The target was a hydrolase from Halobacteria, or possibly one domain of it: MSVDYDSLAFERLGHASVRIETDDGTVVYVDPWSDVLEGEPGDGDVVFVTHDDFDHYDPDAIEAVAGKDATVAVYEDVDTADLTFDVVDLPYEGEVTVDGIDVRTVPAYNDPGGDHVDDDGEPFHADGEVIGLILDLEGTTVYVPSDTDFLPHHEGIRADVFVPPIGGHFTMDRHEAADFARSVEPELVLPVHYDTFDPIETDPEAFASDVEDAGIRVELF

The starting design was a 63-residue helical minibinder: GAKERRKERRKILREIVKALKENFGVPTRTAFNIAYFYQANPKAFEELKKLFLEWRRRYGRRR

The site lay mostly on the target's loops, where the aromatic Trp33, Phe54, Phe170 and Phe197 sat among many aspartates and glutamates. The binder faced it mainly with its first two helices. All structures and outcomes here were computed, with no measured affinities behind them.

We begin with K21M and its predicted consequence for complex formation: no real difference. Lys21, on the binder's first helix, had formed a salt bridge with target Asp35, whereas neutral methionine found no lasting partner. That bridge appeared dispensable, and the starting design stayed.

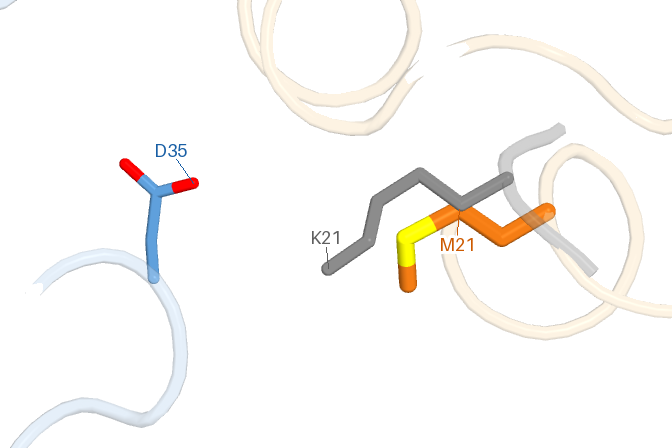
K21M beside target Asp35, with the old side chain gray, the new one orange and the target blue. The close-ups each come from a single predicted structure, whose polar contacts are dashed; the text follows the consensus of the predictions, so the two can differ.

For the binder carrying K7S/R14Y/F32K, predicted association was disfavored relative to the start. Lys7 had paired with target Asp52 and Asp77, Arg14 had rested against target Phe54 and Tyr57, and Phe32, on the second helix, had covered the aromatic patch. The variant could not be placed reliably, so its contacts were unknown and no single replacement could be blamed.

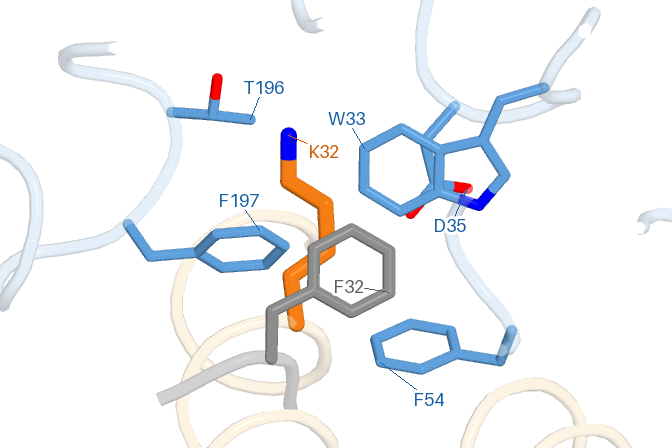
F32K among target Trp33, Asp35, Phe54 and Phe197.

With R29E/F32W, modelled binding improved. Trp32 stayed against target Trp33 and Phe197, reached Thr196 and hydrogen-bonded to Asp35, something a phenylalanine side chain cannot do. Glu29 made no steady contact, giving up arginine's salt bridges to target Asp198 and Glu201. Either replacement might have driven the gain, and both entered the best design so far.

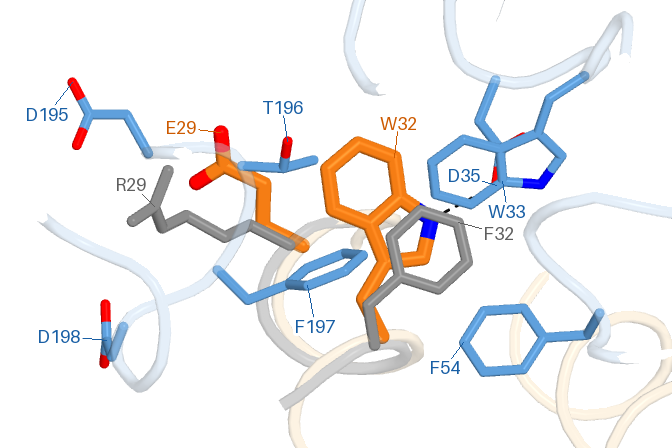
R29E/F32W near target Trp33, Asp35, Thr196, Phe197 and Asp198.

The next round, K3T/Y36F/K43R, made little difference to predicted complex formation. Thr3 lost a salt bridge to target Asp77, while Arg43, on the third helix, gained one to target Asp120. Phe36 kept tyrosine's aromatic packing but lacked the hydroxyl to bond with target Asp55. Gains and losses may have cancelled, and none of these replacements was kept.

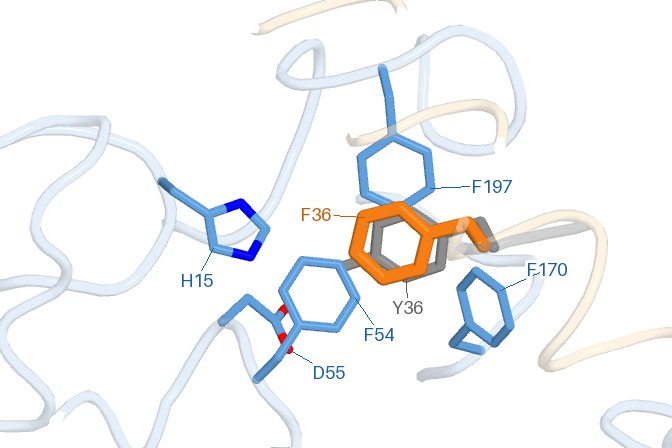
Y36F against target Phe54, Asp55, Phe170 and Phe197.

With A35G, computed association was favored over the best design so far. Ala35, on the binder's second helix, had pressed against target Phe54, which glycine only grazed. The first helix gained salt bridges to target Asp79 and Asp82 but lost some contacts with Asp52 and Asp53. Removing the methyl group perhaps let the binder settle differently around target Phe54. Gly35 was carried forward.

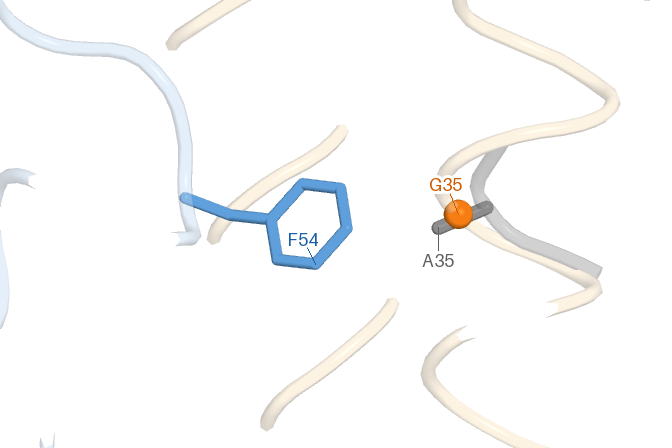
A35G next to target Phe54.

As for R6G, predicted binding suffered badly. Arg6, on the first helix, had hydrogen-bonded to the backbone of target Pro123 and Phe124 and paired with Glu129. Glycine did none of this. The arginine probably anchored that loop, although glycine may also have loosened the helix.

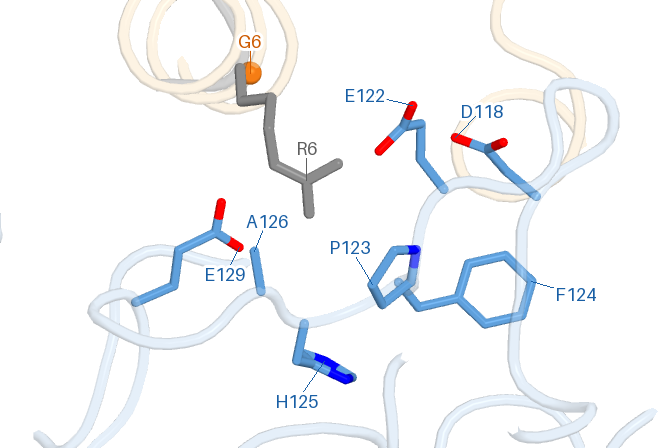
R6G facing target Pro123, Phe124 and Glu129.

Then came R10H/K18R, and its expected consequence for complex formation was a large loss. Arg10 had bridged target Asp52 and Glu129, while the shorter, mostly neutral histidine reached only Asp52, with no salt bridge. Arg18 preserved lysine's pairing with target Asp60. That made position 10 the likelier cause, though it was never changed alone.

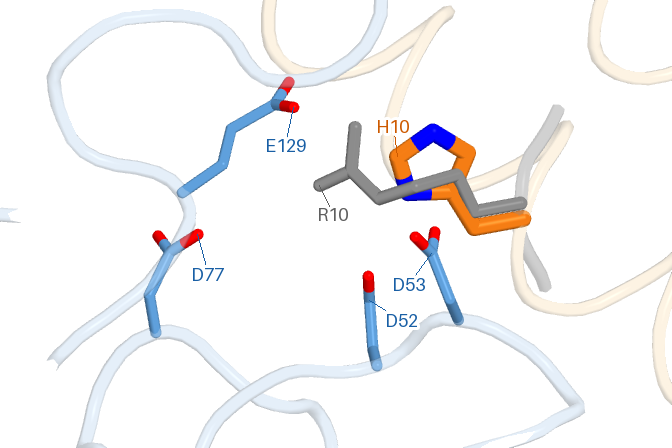
R10H near target Asp52, Asp53, Asp77 and Glu129.

For the binder carrying Y36K, modelled association was on par with the best design so far. Lysine's hydrocarbon stem lay against target Phe54, Phe170 and Phe197, as the ring had, and its amine turned the hydrogen bond with target Asp55 into a salt bridge. It seemed an even trade, and the binder kept Tyr36.

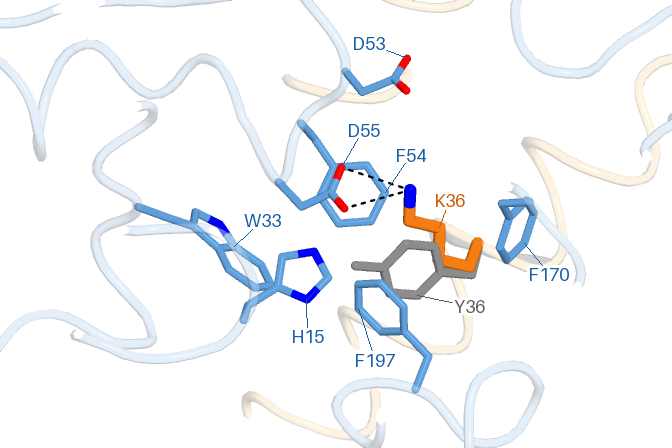
Y36K among target Phe54, Asp55, Phe170 and Phe197.

On K21R/W32H/A40R, the prediction was that binding suffered greatly. Arg21 and His32 both held on to target Asp35, although the smaller ring lost target Thr196. Arg40 kept alanine's backbone hydrogen bond to target Asp119, adding a salt bridge there and a hydrogen bond to target His169. The binder's Gln39 let go of target Asp53, but these contacts did not readily explain so large a drop.

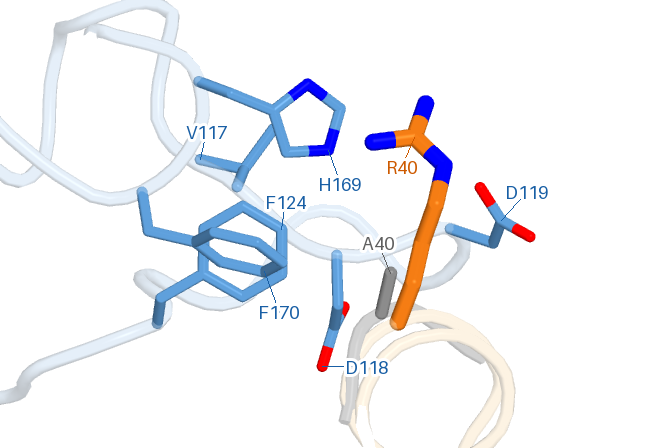
A40R beside target Asp119, Phe124 and His169.

The following round brought E29R, and with it a large predicted loss in complex formation. Where glutamate had no stable partner, arginine regained salt bridges to target Asp198 and Glu201, leaned on Phe197 and bonded to the backbone of Thr196. The contacts did not account for the result, a reminder that extra salt bridges need not make a better design.

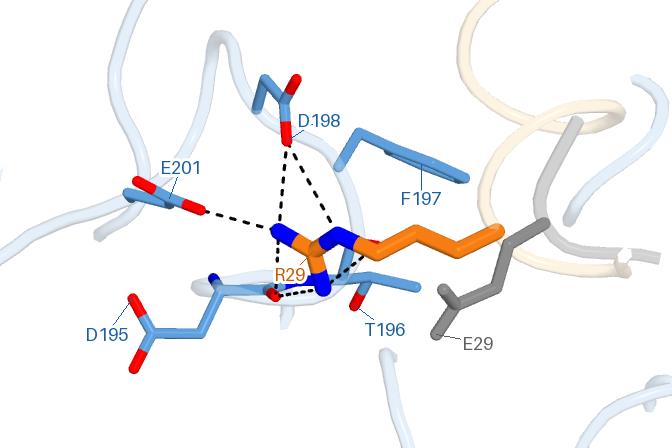
E29R near target Thr196, Phe197, Asp198 and Glu201.

For T28P/E29R/Y36K, predicted association was favored over the best design so far. Pro28 only brushed target Asp35, where threonine had packed. Arg29 again paired with target Asp198 and Glu201, Lys36 paired with target Asp55, and the binder's Trp32 now reached target Phe54. Alone, E29R had been very costly and Y36K neutral, so the gain presumably came from the proline or the combination. Proline can suit the start of a helix, but its effect was not isolated. All three were carried forward.

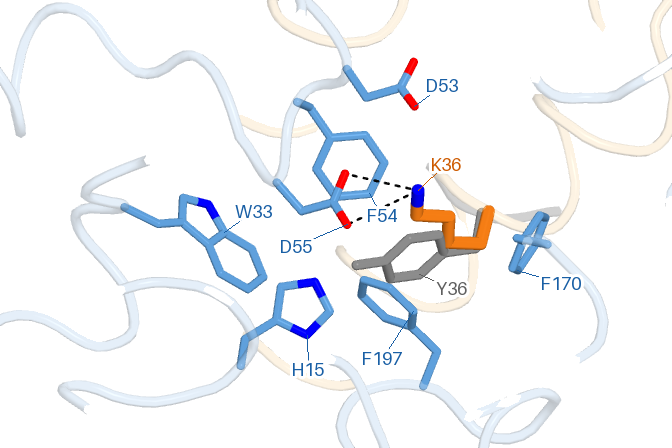
Y36K, one of this round's replacements, with target Phe54, Asp55, Phe170 and Phe197.

Under W32T/K36M/K43T, computed binding was essentially unaffected. Thr32, though much smaller than tryptophan, still touched the aromatic patch and hydrogen-bonded to target Asp35. Met36 kept lysine's packing without its salt bridge, and Thr43 exchanged a salt bridge to target Asp120 for a hydrogen bond. A large ring at 32 was apparently optional in this setting, but the best design so far stood.

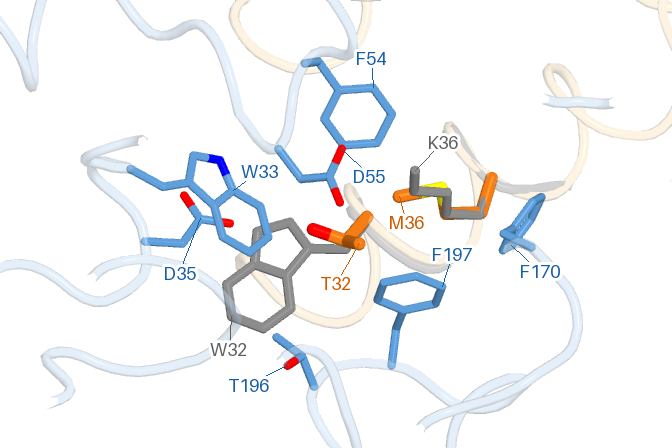
W32T/K36M against target Trp33, Asp35, Phe54, Asp55 and Phe197.

Next was N23Y/W32Y/N41H, whose modelled consequence for complex formation was a large loss. Position 23 had no lasting target contact before or after, and His41, in a binder loop, lost a faint touch on target Asp119. Tyr32 left target Trp33 and Asp35 and reached Phe170, while the binder's Asn33 lost its hold on target Asp198. The shift at 32 was a plausible cause, though not an isolated one.

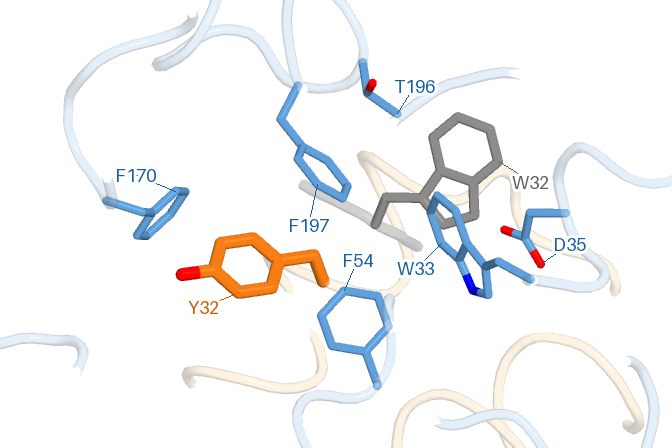
W32Y among target Trp33, Asp35, Phe54, Phe170 and Phe197.

With P28K, expected association was level with the best design so far. Lysine packed against target Asp35, which proline had scarcely met, but formed no salt bridge. Proline thus seemed not to be uniquely required, although it stayed.

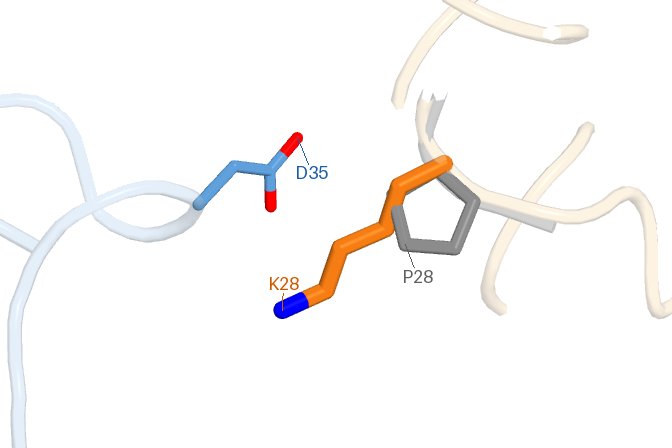
P28K beside target Asp35.

On the matter of W32F/G35M, predicted binding suffered. Phe32 lost tryptophan's hydrogen bond to target Asp35 and its packing on Phe54 and Thr196. Met35 put a long side chain against target Phe54, where glycine had left room. Either the missing bond or crowding could have been responsible, and the pair was dropped.

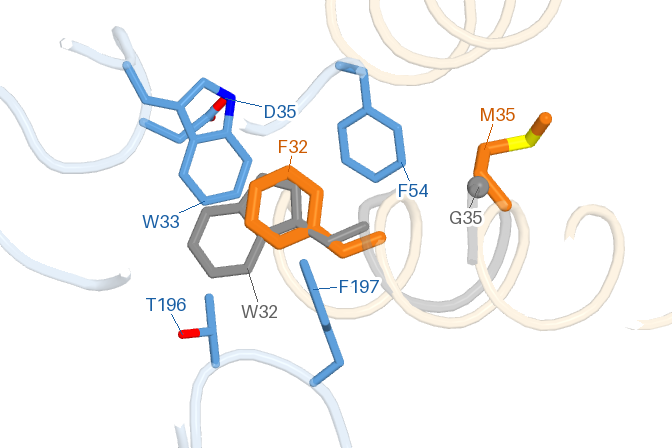
W32F/G35M near target Trp33, Asp35, Phe54, Thr196 and Phe197.

The best design overall was therefore the one from the eleventh round, differing from the start by T28P/F32W/A35G/Y36K. It was predicted to bind far better than the start, with a confidently modelled interface.

Its sequence was: GAKERRKERRKILREIVKALKENFGVPPRTAWNIGKFYQANPKAFEELKKLFLEWRRRYGRRR

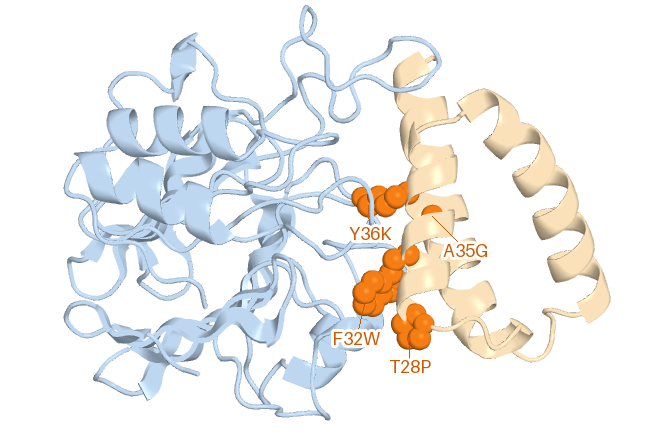
The whole final complex, with the target pale blue, the binder pale orange and side chains that differ from the start as orange spheres.

So what did this target want? Along the binder's first helix, the predictions favored long, positive side chains facing acidic loops: most clearly Arg6 at target Glu129 and the nearby backbone, and probably Arg10 between target Asp52 and Glu129. The binder's Lys7, Arg14 and Lys18 extended that face, while the charge at 21 could be spared.

On the second helix, they favored a residue at 32 that both packed on the aromatic patch and hydrogen-bonded to target Asp35, as tryptophan and threonine did, though a histidine variant with that bond still fared poorly. Position 35 did best as glycine. Position 36 accepted a ring or a long chain that covered target Phe54, Phe170 and Phe197.

The predictions argued against shortening Arg6 or Arg10, adding bulk at 35 and, more tentatively, placing lysine or tyrosine at 32. They also warned against adding positive charge simply because the target was acidic: Arg29 was costly when restored alone, and belonged to a better design only when nearby positions changed with it.